Mutating an antibody Fv against an Enterococcus DUF7006 protein

The target was a DUF7006 family protein from Enterococcus casseliflavus, or possibly one domain of it.

Target sequence: MIEIVNNDVFDNAEAYFEYFDKKCVELGKYERNYKVVEEIKKICGEMLEAINAITPDTFFNSVSKILGYDARLQILIEMANEFPMLSSEQVIELSRKEYKSYSKELCGYFLKDVVPHSLYFSVN

Starting Fv: VH: DVQLQESGPSLVKPSQTLSLTCSVTGDSITSRAWSWIRKFPGNRLEYMGYVLRSGITFYNPSLKSRISITRDTSKNQYYLDLNSVTTEDTATYYCANLSGEYWGQGTLVTVSA VL: DIVLTQSPATLSVTPGNSVSLSCRASQSIDDALHWYQQKSHESPRLLIKAANTLDSGIPSRFSGSGSGTDFTLSINSVETEDFGMYFCQQLNSRPFTFGGGTKLEIK

Structure prediction before any mutation:
Amino acid sequence: MIEIVNNDVFDNAEAYFEYFDKKCVELGKYERNYKVVEEIKKICGEMLEAINAITPDTFFNSVSKILGYDARLQILIEMANEFPMLSSEQVIELSRKEYKSYSKELCGYFLKDVVPHSLYFSVN
Amino acid sequence: DVQLQESGPSLVKPSQTLSLTCSVTGDSITSRAWSWIRKFPGNRLEYMGYVLRSGITFYNPSLKSRISITRDTSKNQYYLDLNSVTTEDTATYYCANLSGEYWGQGTLVTVSA
Amino acid sequence: DIVLTQSPATLSVTPGNSVSLSCRASQSIDDALHWYQQKSHESPRLLIKAANTLDSGIPSRFSGSGSGTDFTLSINSVETEDFGMYFCQQLNSRPFTFGGGTKLEIK
């Protein structure tokens, strides 16, 4: 269900973002990928903001956002690699439609399995 | 060179589950996204669903949640399960990569009492 | 679901002549359209990616054109091995639906 969620950003954020920097360089060699590169950079920026906003009071919400951003990045890269001949706009739109479906499943996972468990530990 | 091969039963009884295997050679199952497509008598193709490299799946709503697509990375295979089949599920079933460059040979599955 | 309407349903041609096959989408799909060939007892073969790009190994007598809702597959100087079914597929919106096909047959 949440197999694509990548926890490397919590373990080694420098290596995590460096990977996407390298991916942006590779994709940016071709003009047709410029909008994909811009989208990757936008999501990475939003993810970094969420990481920097983590406090004990915001922990659950911040982690949820970060996992969502990671899923968005993984899906976008996957669609770009699978459809190198489609336009950037088409690839971004496919990735957004895929993420919309996935985020409903991810939200259900958090509400059913993760949120109840995390609240128990936080209160106790 | 990437090659795909479908395997499974050619005859399934109504109400049973149709289970097919796609064996992939020449590439890792986790390096691509993979699809199932079927062709009905009369040459109508239906896109059934896919599994992404990440493991995320999409299923055609027309299949009313009867479909499941799974993978086994150690065997380099992916699978189709279609529950509660009827004679209307009689078709040739194909595995393919998501973008359609590689297809299996197809396997005819007949649903009959 | 996006409906793809292919016409004509059957197209008879003498080898050496050129033909055009039509695929029309029920809504704009930009250039997100693939063309496939399927001969009897074979699996589909990808010909054209993203409306106009030949897949590797496809003869140059095949070409694709169109954008938005109206798409054309052209075969210049049809050869005997070209006879069979031709399908379009859209990749704009899931599910990635197919057209009903055009049968290319010898006149």

The site was mostly helical, mixing acidic residues (Glu78, Glu82, Glu98) with hydrophobic ones (Ile75, Met79, Phe83, Met85). All structures and binding outcomes here were predicted, with no experiments behind them. Numbering is sequential along each chain, and antibody residues are marked VH or VL; all others are the target's.

The first design was VH R53Q, in CDR-H2, where the arginine lay against Glu78 and Asn81. This form was predicted to grip the target less tightly and was dropped. The glutamine could not be placed reliably, so the cause was unclear.

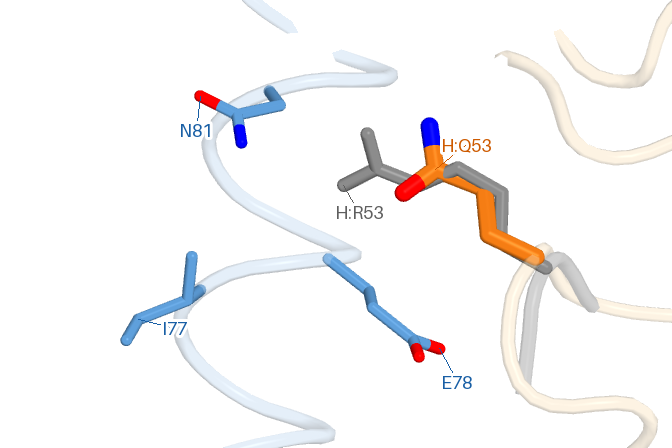
VH R53Q near Ile77, Glu78 and Asn81, with the old side chain gray, the new one orange and target residues blue. Only one of the repeated predictions is pictured each time, with dashes for its possible hydrogen bonds; some don't hold up in repeat predictions, and the text doesn't count them.

VL R94T, in CDR-L3, replaced an arginine that salt-bridged Glu98 and hydrogen-bonded to the Lys97 backbone. The predicted effect was favorable, making this the current lead. Threonine only grazed Leu94 and Glu98, but VH Tyr50 reached Met79 and VL Asp31 bonded to Gln90. Removing the long side chain may have let the Fv settle differently.

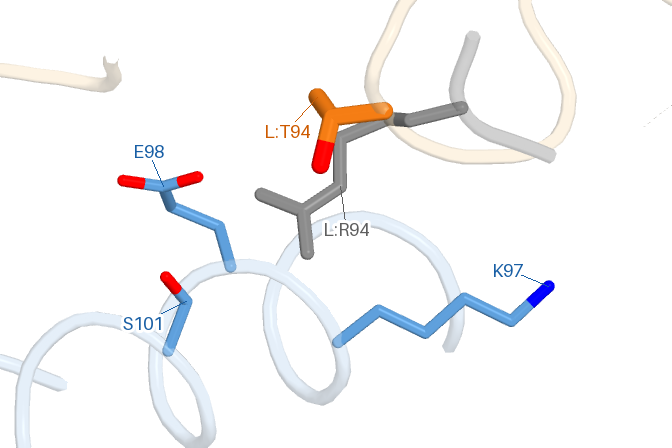
VL R94T beside Lys97, Glu98 and Ser101.

VL D31N/L91I changed that Gln90-binding aspartate and a leucine resting on Phe83. In the model, the pair appeared to leave the Fv better at binding, and both were kept. Asparagine preserved the hydrogen bond, while isoleucine touched Leu86 as well as Phe83. Fuller hydrophobic contact was a plausible reason, though neither mutation was tested alone.

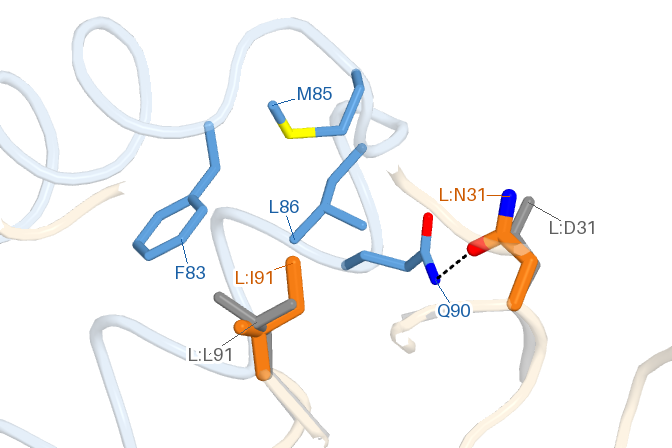
VL D31N/L91I with Phe83, Met85, Leu86 and Gln90.

VL D30Y altered a CDR-L1 aspartate that just brushed Gln90. Introducing it left predicted affinity about unchanged, so the current lead stood. Tyrosine made equally little contact, suggesting a peripheral position.

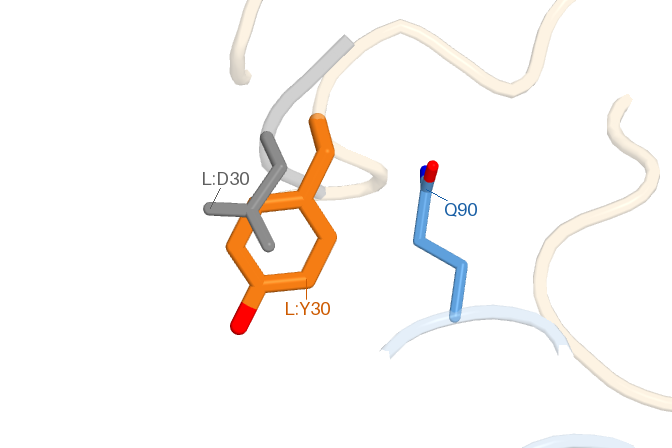
VL D30Y near Gln90.

VH I29V/VL N92Y combined an isoleucine lacking any consistent target contact with an asparagine whose backbone bonded to Lys97. Computed binding held roughly steady, and neither was kept. Valine likewise stayed clear, and tyrosine retained the bond, as one might expect of a main-chain interaction.

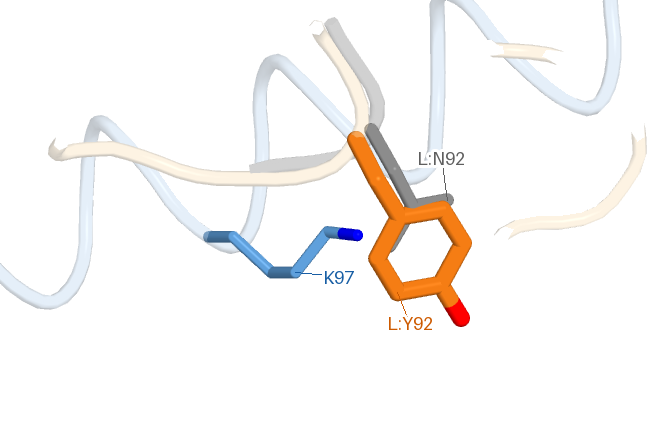
VL N92Y beside Lys97.

VH S54R/F58L replaced a serine that touched Gln74 and hydrogen-bonded to Glu78, plus a phenylalanine lying against Glu98. This form was predicted to grip about as tightly and was set aside. Arginine gave up the Glu78 bonds for a salt bridge to Asp70, while leucine still met Glu98. Gains and losses may have cancelled.

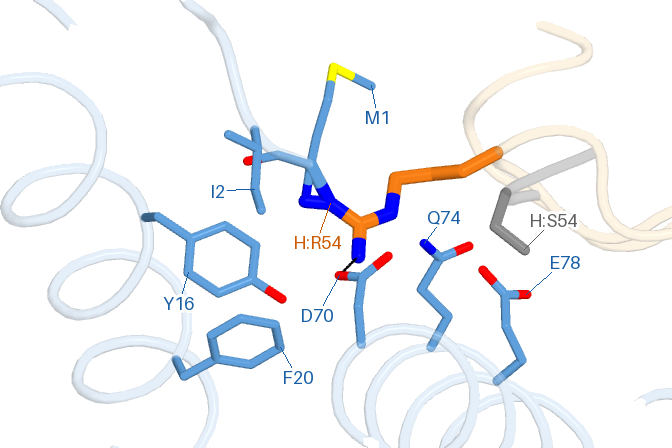
VH S54R among Met1, Tyr16, Phe20, Asp70, Gln74 and Glu78.

VH R53Q then came up again. In the current lead, the arginine bonded to Glu78 through its backbone and sat near the positive Lys23. The modelled effect was favorable, and the mutation was carried forward. Glutamine kept the bond and nestled against Glu78, probably relieving charge repulsion. That repulsion had not been evident in the starting Fv, which might explain the different outcomes.

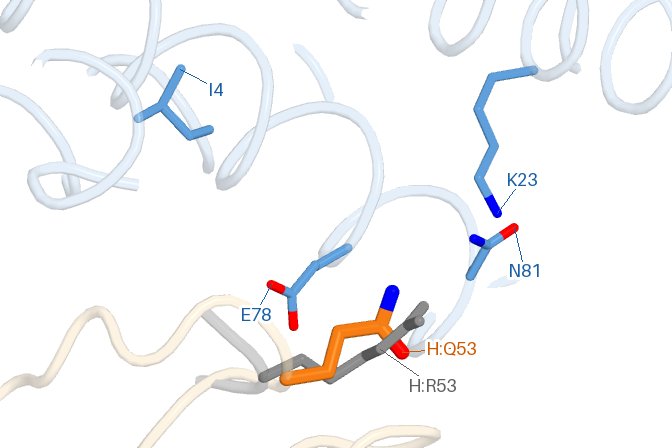
VH R53Q with Ile4, Lys23, Glu78 and Asn81.

VH I56A/T57R changed an isoleucine contacting Ala71, Ile75 and Tyr102, and a threonine skimming Tyr102. The pair appeared to make the modelled Fv far worse at binding and was discarded. Alanine reached only Tyr102, while arginine formed a salt bridge with Glu3. Lost hydrophobic contact was the likely cost, although the arginine could have contributed.

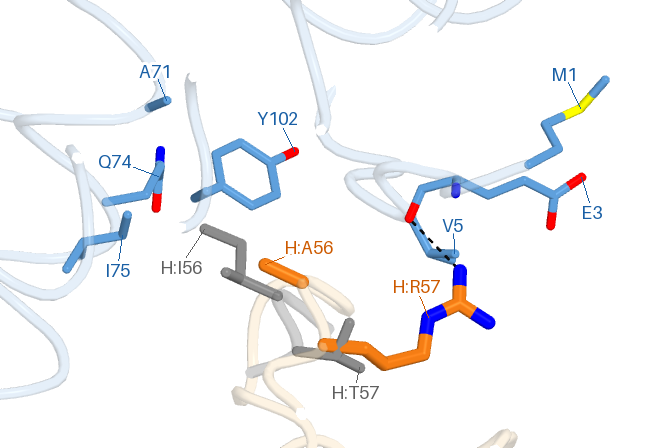
VH I56A/T57R amid Glu3, Ala71, Gln74, Ile75 and Tyr102.

VL S93L replaced a serine lying against Lys97. Introducing it decreased predicted affinity, and the serine stayed. Leucine still touched Lys97 and VH Leu52 picked up Met79, so the contacts did not explain the drop.

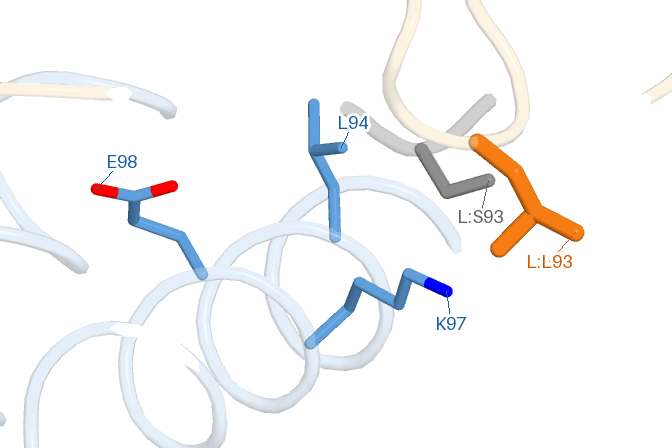
VL S93L near Leu94, Lys97 and Glu98.

VH A33G/Y50F trimmed an alanine that touched Glu82 and bonded to it through the backbone, and a tyrosine that met Met79 and hydrogen-bonded to Glu98. Computed binding was higher, and this became the current lead. Glycine kept the backbone bond, phenylalanine lay against Met79 and Glu98, and VH Phe58 gained contact with Glu98. The trimming may have allowed a closer fit, but the credit could not be divided.

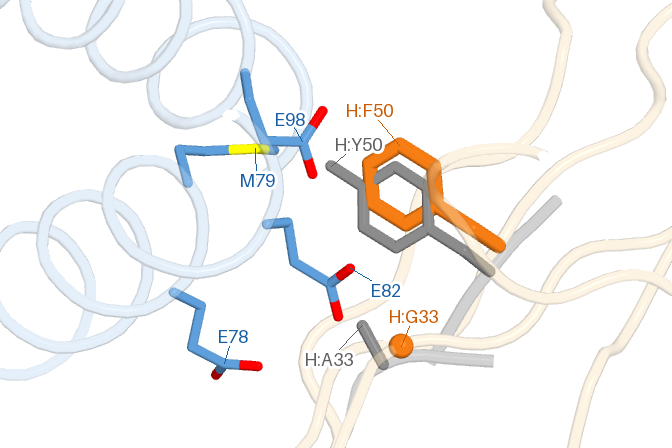
VH A33G/Y50F with Glu78, Met79, Glu82 and Glu98.

VL D30Y/S93D revisited the aspartate brushing Gln90 and the serine against Lys97. This form was predicted to hold the target about as tightly, and it was not adopted. Tyrosine remained marginal, while the new aspartate salt-bridged Lys97 and VH Phe58 lost Glu98. Exposed salt bridges often gain little, since both partners must shed water.

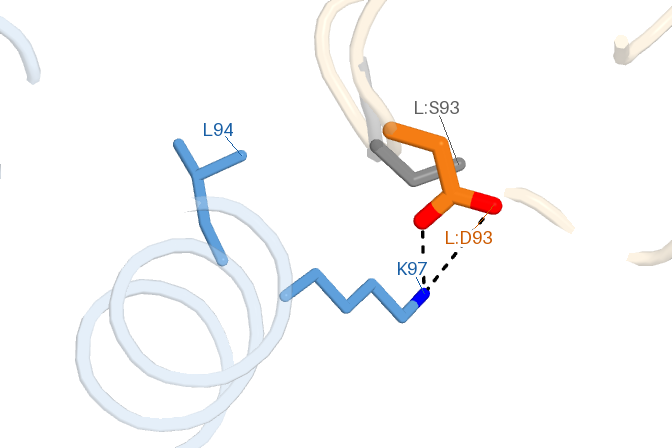
VL S93D beside Leu94 and Lys97.

VH L52F/T57P changed a leucine contacting Ile75 and Glu78, and a threonine lightly touching Glu98, Tyr102 and Glu105. The predicted effect was strongly unfavorable, so both were dropped. The new phenylalanine added Met79 and proline made little contact, but VH Phe50 lost Met79 and Glu98, and VH Ile56 lost Ala71. Either the larger ring or proline's rigid backbone could have disturbed CDR-H2.

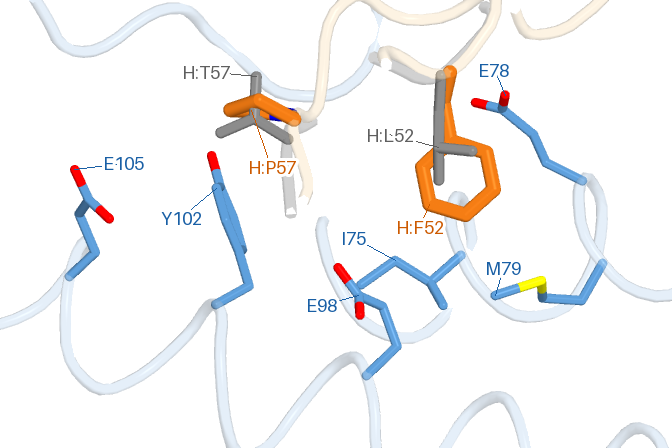
VH L52F/T57P with Ile75, Glu78, Met79, Glu98, Tyr102 and Glu105.

VH L98N, in CDR-H3, replaced a leucine resting against Glu82 and Phe83. In the model it left the Fv much worse at binding, and the leucine was retained. Asparagine touched both residues and hydrogen-bonded to Glu82, but the Fv shifted, losing CDR-H2 contacts with Ile75, Glu78 and Glu98. A polar amide was probably a poor partner for the Phe83 ring.

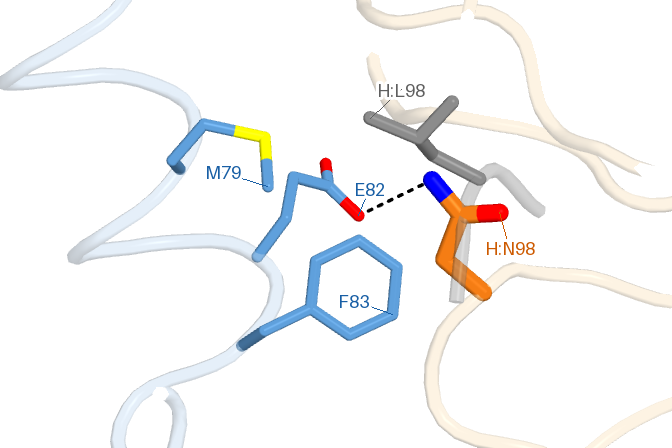
VH L98N near Met79, Glu82 and Phe83.

VH F58L/VL S93R changed the phenylalanine on Glu98 and the serine on Lys97. Introducing them sharply decreased predicted affinity, leaving the current lead in place. The Fv moved, with leucine now against Lys97 and Tyr99, and arginine only grazing Leu94. Since VH F58L had been tolerated in another pair, repulsion between arginine and Lys97 was a reasonable but unproven suspect.

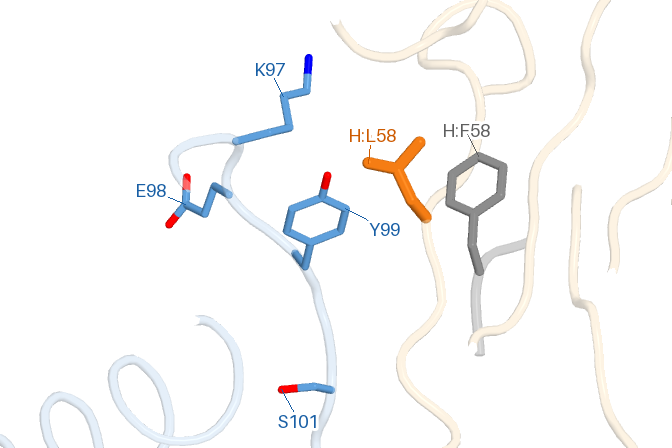
VH F58L among Lys97, Glu98, Tyr99 and Ser101.

VH F50V replaced the ring spanning Met79 and Glu98. Computed binding was much lower, and the phenylalanine stayed. Valine made no lasting contact, VH Leu52 lost Ile75, and VH Ser54 lost its bonds to Glu78. Valine was probably too short for a space that both tyrosine and phenylalanine had filled.

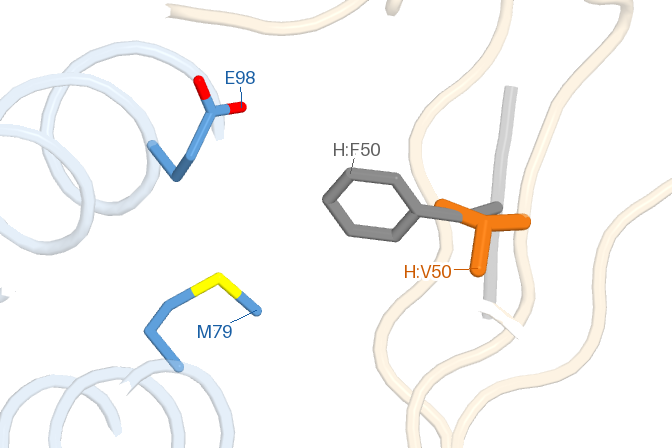
VH F50V beside Met79 and Glu98.

The best design overall carried VH A33G/Y50F/R53Q and VL D31N/L91I/R94T. It was predicted to bind far better than the starting Fv, with a confidently modelled interface.

Final Fv: VH: DVQLQESGPSLVKPSQTLSLTCSVTGDSITSRGWSWIRKFPGNRLEYMGFVLQSGITFYNPSLKSRISITRDTSKNQYYLDLNSVTTEDTATYYCANLSGEYWGQGTLVTVSA VL: DIVLTQSPATLSVTPGNSVSLSCRASQSIDNALHWYQQKSHESPRLLIKAANTLDSGIPSRFSGSGSGTDFTLSINSVETEDFGMYFCQQINSTPFTFGGGTKLEIK

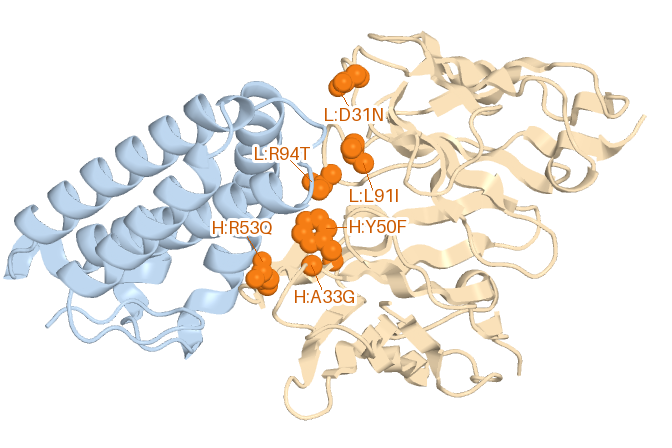
The final complex, with the target pale blue, the Fv pale orange and side chains differing from the start as orange spheres.

Taken together, the predictions favored hydrophobic side chains of the right size: an aromatic ring at VH 50 over Met79 and Glu98, VH Leu98 and VL Ile91 around Phe83, and VH Leu52 and VH Ile56 along Ile75. Around these, they favored small or neutral residues, with VH Gly33 bonding to Glu82, VH Gln53 and VH Ser54 to Glu78, and VL Asn31 to Gln90, plus serine at VL 93 and threonine at VL 94.

The predictions argued against shrinking VH 50, making VH 98 polar or putting leucine at VL 93. Paired mutations also cast doubt on a bulkier VH 52, a smaller VH 56, proline or arginine at VH 57, and arginine at VL 93. Despite the acidic site, no design that introduced a salt-bridging side chain improved predicted binding, so preserving the hydrophobic fit looked the better priority.